# Fitting a Nanobody to a Bacterial Phosphoesterase

The site studied on this bacterial phosphoesterase posed a problem of mixed chemistry. Its β-strands and neighboring loops and helices placed hydrophobic side chains among charged ones, so a binder had to cover nonpolar surface without leaving buried polar groups unpaired. Everything said here about structures and binding came from computed predictions, not measurements.

Target sequence: MLIGLISDTHGLLRPEALAALQGCERIIHAGDIGKPAVLDGLRALAPVDAIRGNIDTADWAQALPDRLDLQVGDLRVHVLHDLKELDIDPQAAGIDVVIAGHSHQPNIERRDGVLYINPGSAGPRRFRLPISLALLRPEGGNAQAELIRLD

Starting nanobody: QVQLQESGGGLVQAGGSLRLSCAASGRTFSTSAMGWFRQAPGKEREFVAAISSIDGRTKYVDSVKGRFTISRDNSKNTVYLEMNSLKPEDTAVYYCGAMLLTVLRHYREEDVDYWGQGTQVTVSS

Predicted complex (target, then binder):
């Protein structure tokens, strides 16, 4: 089971992102989608779970939640746009993976048994930040993740 | 800081085989792509092979496809390069590299975040 993690597309769905997501069984978008066409393009590859980010204020985005709690294989996954707004203790809540965007800074870090992933931005280039997304693979209650640079 | 330690280099006759190992210290191994680069005398360091952290996907430069095999053992934090049907053109210093972000294009030196010290491979005719 291979899960695509993408964020901060800001209305742009790059061909390189679609290539990197080939073979994913699910895609999670961590917000700042920008346009509904981004979701449409991702949905052509796999089912998409998405949250709103800071810029997703138009009517089409009102049906999207601000946060998600998902079961992905044996993993409990919590999705929010800005990690600074995390208001739960993921370990105490039994969460295995926290996915966030917003900063456009790709990162994978494990803290207290919880895997924190920021896929970075797959959208338009912001100064010196990389263009990226991530992949997630559940393995028997554990998680492996990888950052993929698109630029 | 991450340290990478290569071993297994040496002198071998053309047509022979060698197995290179790269032991990683630190916690970047499980989330990093790992790769091998080589530098022949008077040449720039070039990409040889890479293996992803997530599903074992591999990439090879065309000149080694079918002869070299990259693998990883996450339990030992070690990446391997099995080199078969060696040619004199494979003579180089071989470097292990860790890439925090993988790329879809061919890897370049600039994509590597941490380097090993290198191990010499010499293939005689």
């Amino acid at each position: 089971m291979l899960i695509g993690l993408i964020s901060d597309t800001h209305g742009l769905l790059r061909p390189e992102a679609l290539a990197a997501l080939q073979g994913c069984e699910r895609i999670i978008h961590a917000g700042d989608i920008g346009k509904p066409a981004v979701l449409d393009g991702l949905r052509a590859l796999a089912p998409v779970d998405a949250i709103r980010g800071n810029i997703d204020t138009a009517d089409w985005a009102q049906a999207l939640p601000d946060r998600l709690d998902l079961q992905v294989g044996d993993l409990r996954v919590h999705v929010l746009h800005d990690l600074k707004e995390l208001d739960i203790d993921p370990q105490a809540a039994g969460i295995d993976v926290v996915i966030a965007g917003h900063s456009h800074q790709p990162n994978i870090e494990r803290r207290d048994g919880v895997l924190y992933i920021n896929p970075g931005s797959a959208g338009p280039r912001r100064f010196r930040l990389p263009i990226s997304l991530a992949l997630l693979r559940p393995e028997g209650g554990n998680a492996q993740a990888e950052l993929i640079r698109l630029d | 800081q991450v340290q990478l330690q290569e071993s297994g280099g040496g002198l071998v006759q053309a047509g022979g085989s060698l197995r290179l190992s790269c032991a990683a210290s630190g916690r970047t191994f499980s989330t990093s792509a790992m790769g091998w680069f080589r530098q022949a005398p008077g040449k720039e360091r070039e990409f040889v092979a890479a293996i992803s952290s997530i599903d074992g996907r591999t990439k090879y430069v065309d000149s080694v496809k079918g002869r070299f095999t990259i693998s990883r053992d996450n339990s030992k934090n070690t990446v391997y390069l099995e080199m078969n049907s060696l040619k004199p053109e494979d003579t180089a210093v071989y470097y292990c590299g860790a890439m925090l972000l993988t790329v879809l294009r061919h890897y370049r030196e600039e994509d590597v975040d941490y380097w090993g010290q290198g191990t010499q491979v010499t293939v005689s005719s």

Numbering runs sequentially along each chain rather than following an antibody scheme. Target residues are identified as such, and all others belong to the nanobody.

In the starting model, Thr31 of CDR1 lay against target Ile108. In CDR2, Ile54 covered target strand residues including Leu135 and Leu136, while Ser53 and Arg57 engaged target Glu146. In CDR3, Thr102 paired its backbone with target Leu147 and Arg149, flanked by nonpolar contacts from Leu101, Val103 and Leu104.

Each design was compared with the parent sequence, the best obtained up to that point, and replaced it only if predicted to bind better.

## 1. S53R + L104N

For the S53R + L104N variant, predicted binding deteriorated sharply. Ser53 had hydrogen-bonded to target Glu146, and Leu104 had rested on target Ala20 and Ile148. The variant could not be placed reliably. A polar amide may have suited that nonpolar patch poorly, but the two changes were not separated.

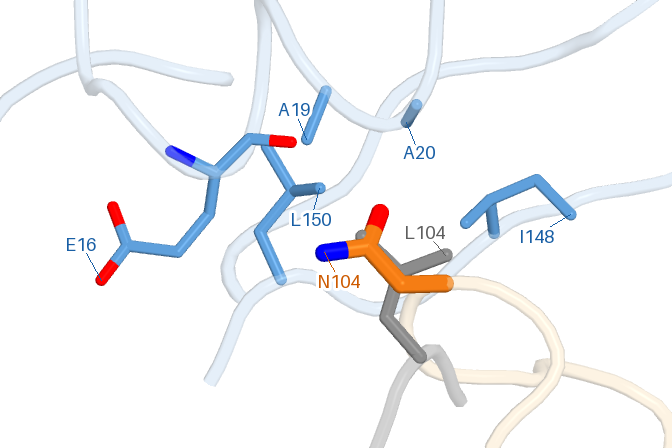
L104N near target Ala20 and Ile148, with the old side chain gray, the new one orange and target residues blue. Only one of the repeated predictions is pictured each time, with dashes for its possible hydrogen bonds; the text counts only contacts that most of the models share.

## 2. S52P

With S52P, predicted affinity worsened. Ser52 of CDR2 had only grazed target Glu146, yet the variant had no dependable binding orientation. Proline restricts the backbone and might have disturbed the loop in this sequence, although the contacts did not establish a cause.

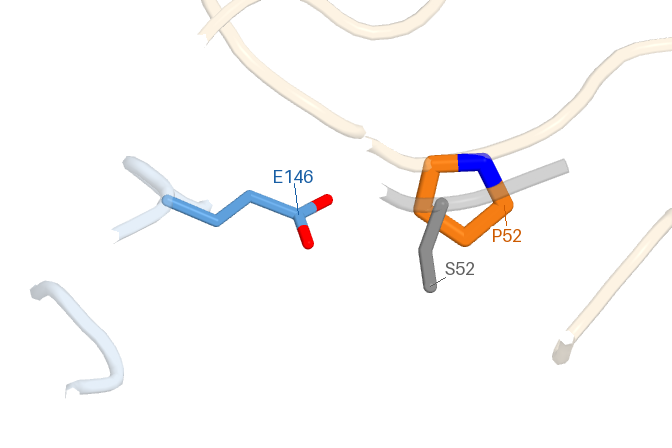
S52P beside target Glu146.

## 3. S52Y + I54Q + L101Q

S52Y + I54Q + L101Q was a heavy loser in predicted binding. Glutamine replaced both Ile54, on target Leu135 and Leu136, and Leu101, on target Pro130 and Arg149, while position 52 gained a bulky ring. No convincing complex emerged. Lost hydrophobic burial was one plausible explanation.

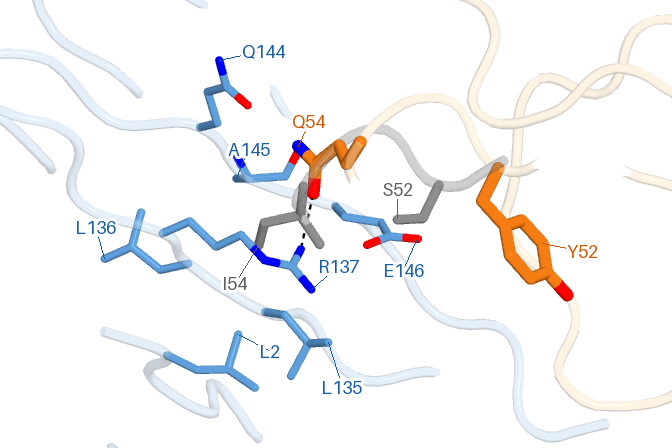
I54Q and S52Y near target Leu135, Leu136 and Glu146.

## 4. R105I

R105I appeared highly detrimental to predicted binding. Arg105 of CDR3 had made only slight contact with target Asp151, and the variant's placement was uncertain. Positive charge may have helped near this acidic residue, but so small a contact did not explain so large a loss.

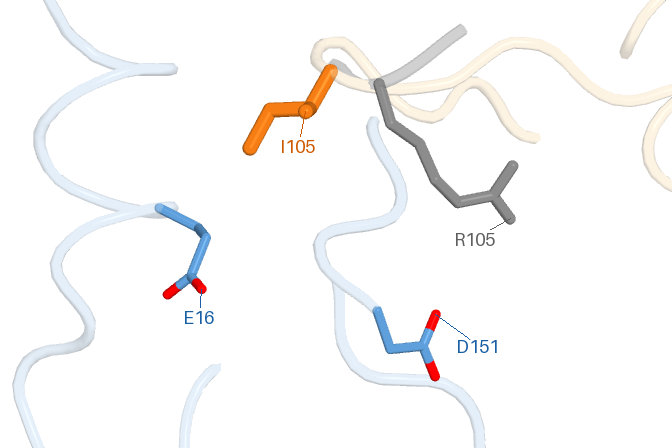
R105I with target Glu16 and Asp151.

## 5. T31N + S52G + L101G

Here T31N + S52G + L101G greatly lowered predicted binding. Thr31 had touched target Ile108, Ser52 had skirted target Glu146, and Leu101 had covered target Pro130. The new complex was poorly defined. The glycines removed side chains and may also have loosened the loops.

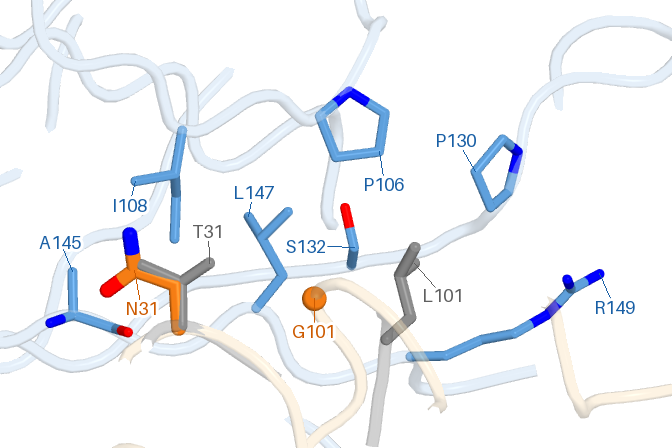
L101G and T31N, laid onto the parent's pose, near target Ile108, Pro130 and Arg149.

## 6. T31A + R57V + L101Q

For T31A + R57V + L101Q, modelled binding fell steeply. Valine could not reproduce Arg57's salt bridge to target Glu146, alanine offered less surface to target Ile108, and glutamine brought polarity beside target Pro130. Without a trustworthy pose, their contributions remained unresolved.

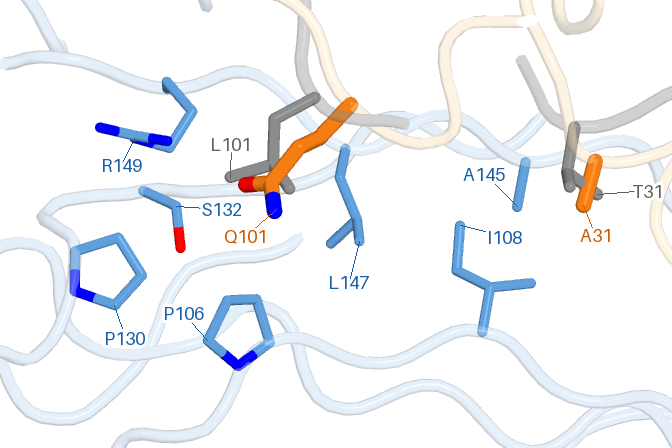
L101Q and T31A near target Ile108, Pro130 and Arg149.

## 7. S53R + L101M

With S53R + L101M, predicted affinity improved greatly, and this design became the parent sequence. Met101 kept leucine's contacts with target Pro130 and Arg149 and also reached target Pro106 and Leu147. Its longer, flexible side chain plausibly fitted this patch more fully.

Arg53 gave up serine's hydrogen bonds to target Glu146 and only brushed the strand. Elsewhere, Phe29 gained contact with target Arg110, and Ser32 met target Glu146 and hydrogen-bonded to the backbone of target Leu147. Neither change could be credited alone, but the tolerance of Arg53 cast suspicion on L104N in design 1.

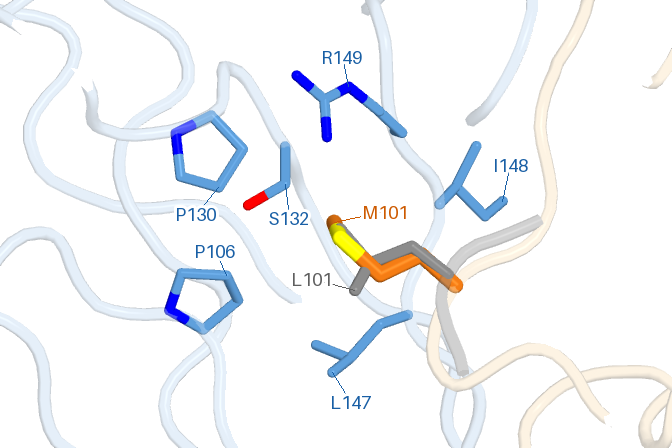
L101M among target Pro106, Pro130, Leu147 and Arg149.

## 8. L100Q + L104Y

L100Q + L104Y was a loser in predicted binding. Position 100 remained marginal to target Leu147. Tyr104 kept contact with target Glu16, exchanged target Ile148 for Ala19 and Leu150, and formed a backbone hydrogen bond to target Arg149. Arg105 gained a salt bridge to target Glu16, but the recent Phe29 and Ser32 contacts disappeared. Gains in CDR3 may have come at CDR1's expense.

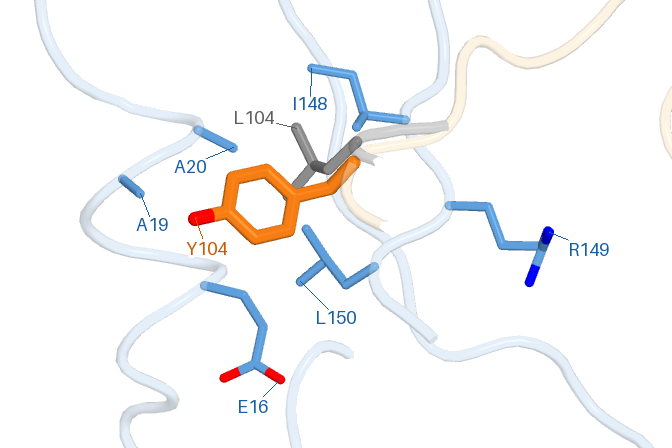
L104Y near target Glu16, Ala19, Ile148 and Leu150.

## 9. S32R + S52D + I54M

S32R + S52D + I54M appeared severely detrimental to predicted binding. Arginine replaced the small serine bonded to the backbone of target Leu147, aspartate brought negative charge near target Glu146, and methionine replaced the branched side chain on target Leu135 and Leu136. No reliable pose was found, and crowding, repulsion or altered packing could each have contributed.

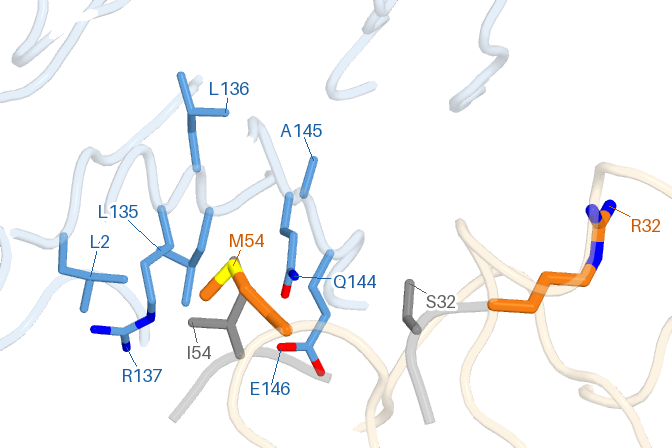
I54M and S32R near target Leu135, Leu136 and Glu146.

## 10. F29V + T102G

Here F29V + T102G markedly lowered predicted binding. Phe29 had spanned target Ile108, Arg110 and Leu115, whereas valine made no lasting contact. Gly102 preserved the backbone pairing but lost threonine's packing and hydrogen bond with target Glu146. The Ser32 contacts and Arg57 salt bridge also vanished, suggesting that backbone pairing alone could not sustain the surrounding interface.

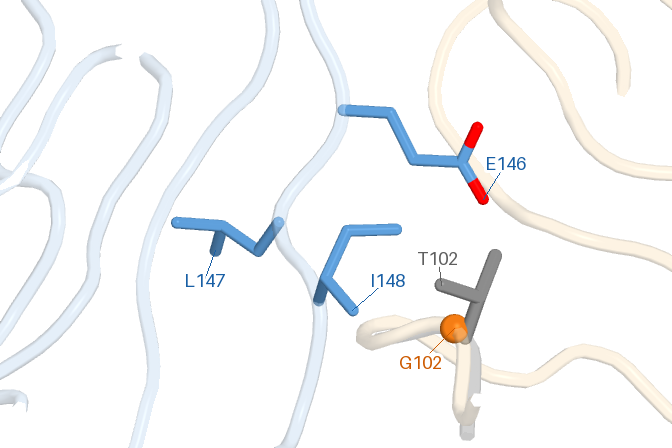
T102G beside target Glu146, Leu147 and Ile148.

## 11. S32D + T102S

For the S32D + T102S variant, predicted binding deteriorated considerably. Both new residues retained their predecessors' contacts, but Phe29 left target Arg110 and Leu104 left target Ile148. Asp32 may have been repelled by target Glu146, or threonine's methyl group may have helped to position CDR3.

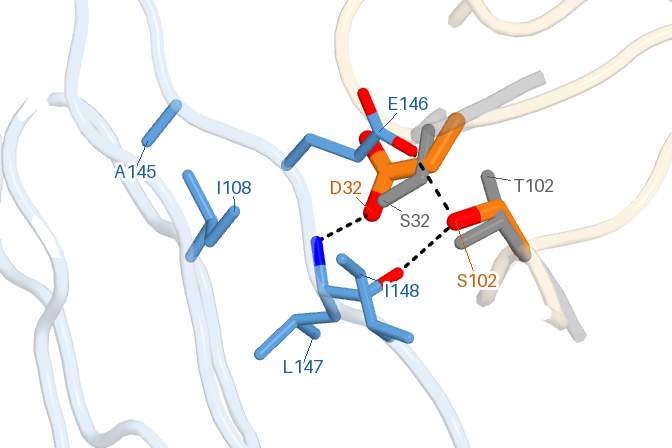
T102S and S32D near target Glu146 and Leu147.

## 12. F29Y

With F29Y, predicted affinity improved, giving a new parent sequence. The ring stayed on target Ile108 and Arg110 and exchanged target Leu115 for Glu109, while Leu104 gained contact with target Leu150. Tyrosine probably suited this partly polar surface because it added a hydroxyl without sacrificing aromatic packing.

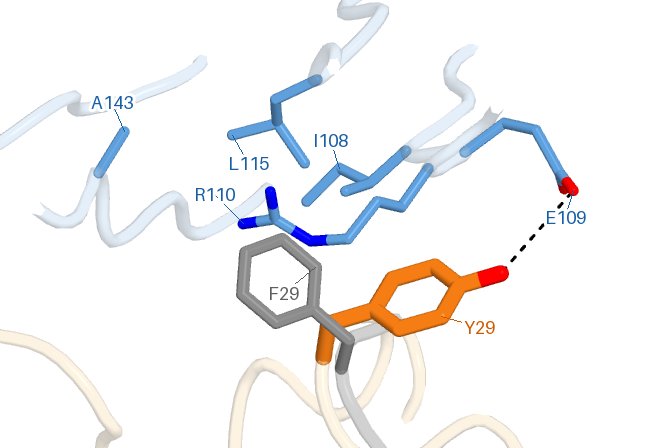
F29Y against target Ile108, Glu109 and Arg110.

## 13. S30L + R53K

S30L + R53K was about neutral for predicted binding and was not retained. Leu30, like serine, scarcely reached target Ile108. In the current parent, Arg53 lay against target Gln144 and hydrogen-bonded to it. Lysine kept the packing but bonded instead to the backbone of target Ala145 and to target Glu146. These gains may have offset lost salt bridges from Asp55 to target Arg137 and from Arg57 to target Glu146.

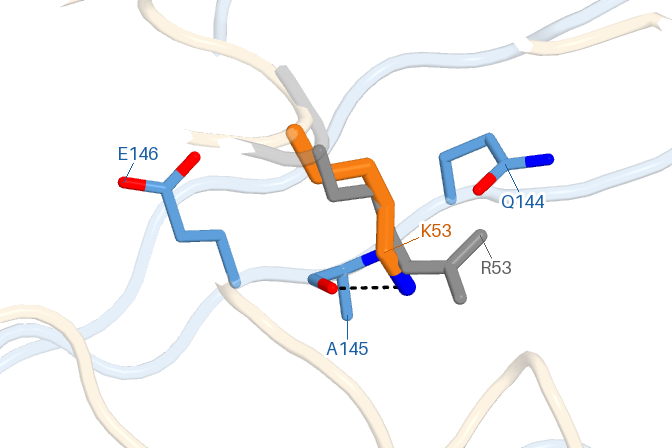
R53K beside target Gln144, Ala145 and Glu146.

## 14. R53L

R53L appeared detrimental to predicted binding. Leucine could not hydrogen-bond to target Gln144 and hardly touched it. New hydrogen bonds formed at Ser52 and Ile54, but Ile54 lost its bond to target Glu146, and salt bridges from Arg27 to target Glu109 and Asp55 to target Arg137 broke. Together with design 13, this suggested a preference for a long, basic side chain.

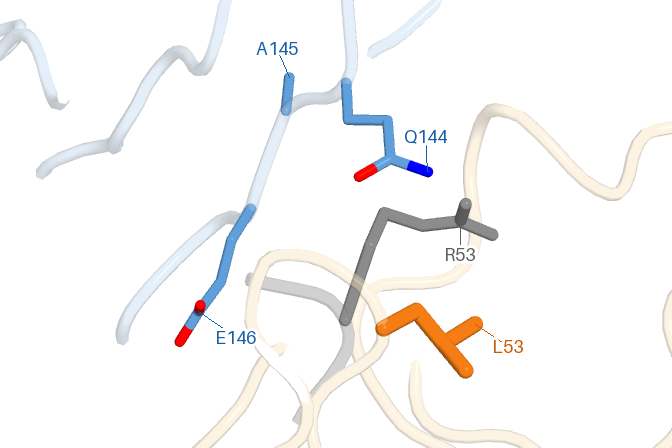
R53L beside target Gln144, Ala145 and Glu146.

## 15. R53S + D55G + V103L

Here R53S + D55G + V103L lowered predicted binding substantially. Ser53 recovered its original hydrogen bonds to target Glu146 in place of the contact with target Gln144. Gly55 lost the salt bridge to target Arg137, while Leu103 stayed on target Arg149. Tyr29 also lost its packing, so the changes may have unsettled CDR1 from a distance.

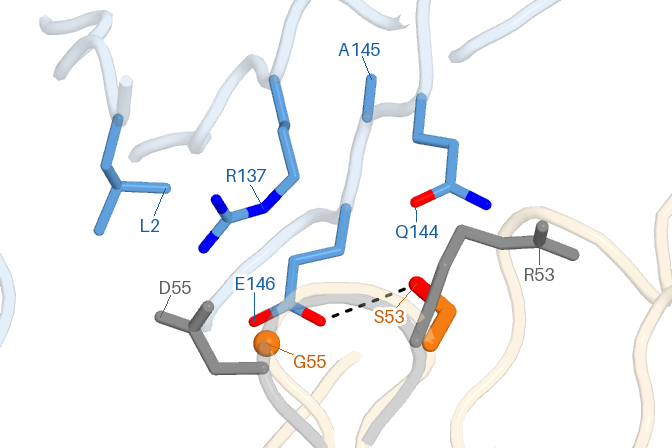
R53S and D55G near target Arg137, Gln144 and Glu146.

## 16. I54W + V103F

For I54W + V103F, expected binding dropped sharply. The nanobody shifted on the target. Trp54 lay on target Arg110, away from isoleucine's site at target Leu135 and Leu136, and Phe103 moved from target Arg149 to a patch including target Leu75, Val114 and Leu115. One or both rings were probably too large for the original arrangement.

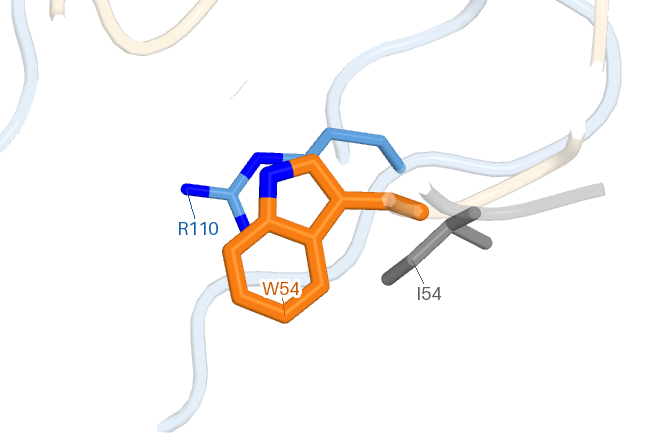
I54W near target Arg110, with the old binder laid onto the new pose.

## 17. T31I + A33G + S52P

With T31I + A33G + S52P, predicted affinity improved, and the design became the parent sequence. Ile31 came just within reach of target Ala145, position 33 still made no stable contact, and Pro52 grazed target Glu146 as serine had.

Ser32 gained packing on target Leu147, and Asp55 formed a backbone hydrogen bond to target Glu146 despite their like charges. The Asp55 and Arg57 salt bridges were lost, as was Leu104's contact with target Leu150. These exchanges did not readily explain the gain, which may have reflected loop shape. Since S52P alone had lowered predicted binding in design 2, its effect apparently depended on the surrounding sequence.

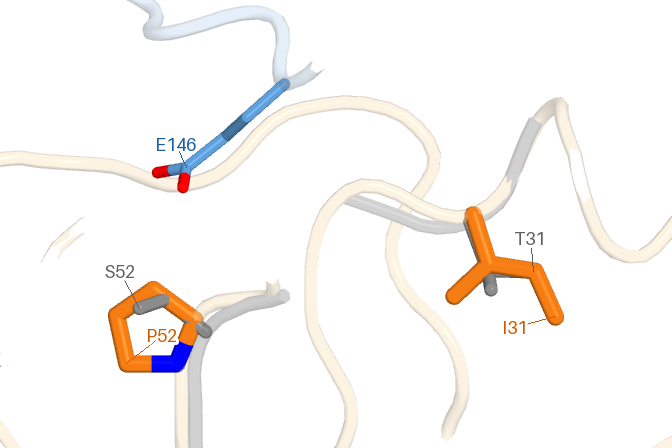
S52P and T31I with target Glu146.

## 18. Y29F + I54T + L104V

Y29F + I54T + L104V was a pronounced loser in predicted binding. It removed the hydroxyl of Tyr29, a residue now hydrogen-bonded to target Glu109, made position 54 smaller and more polar, and shortened the side chain on target Glu16, Ala20 and Ile148. No credible pose remained. Only Y29F had separate evidence against it, from design 12.

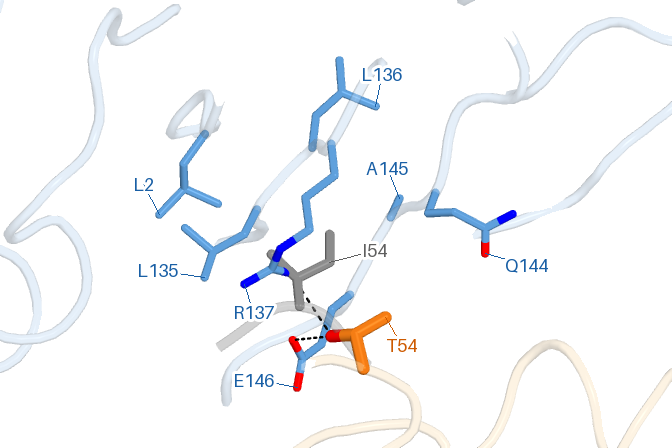
I54T near target Leu135, Leu136 and Arg137.

## What the target favored

Design 17 was the best overall, with a confidently modelled interface and far better predicted binding than the start. It carried F29Y, T31I, A33G, S52P, S53R and L101M.

Final nanobody: QVQLQESGGGLVQAGGSLRLSCAASGRTYSISGMGWFRQAPGKEREFVAAIPRIDGRTKYVDSVKGRFTISRDNSKNTVYLEMNSLKPEDTAVYYCGAMLMTVLRHYREEDVDYWGQGTQVTVSS

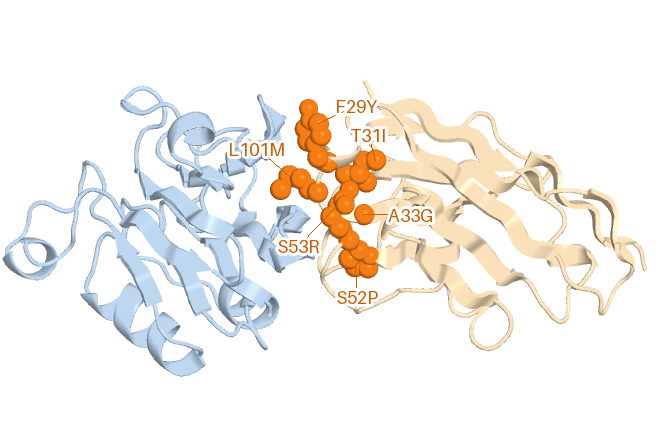
The final complex, with the target pale blue, the nanobody pale orange and side chains that differ from the start as orange spheres.

The predictions favored a binder organized along the target strand from Gln144 to Arg149. Thr102 paired with its backbone, small neutral Ser32 lay alongside, and a long basic residue at position 53 met target Gln144. Hydrophobic side chains flanked this polar center: Ile54 on target Leu135 and Leu136, flexible Met101 between target Pro106 and Pro130, and Leu104 on target Ala20 and Ile148. At position 29, tyrosine was preferred to phenylalanine for the surface from target Ile108 to Arg110.

The predictions disfavored leucine at position 53 and isoleucine in place of Arg105. They also argued against polar replacements at 54, 101 and 104, large rings at 54 and 103, charge at 32 and trimming Thr102, although those changes were tested only in combinations. The salt bridges from Asp55 and Arg57 appeared dispensable, whereas every improved design kept the backbone pairing and the hydrophobic contacts around it.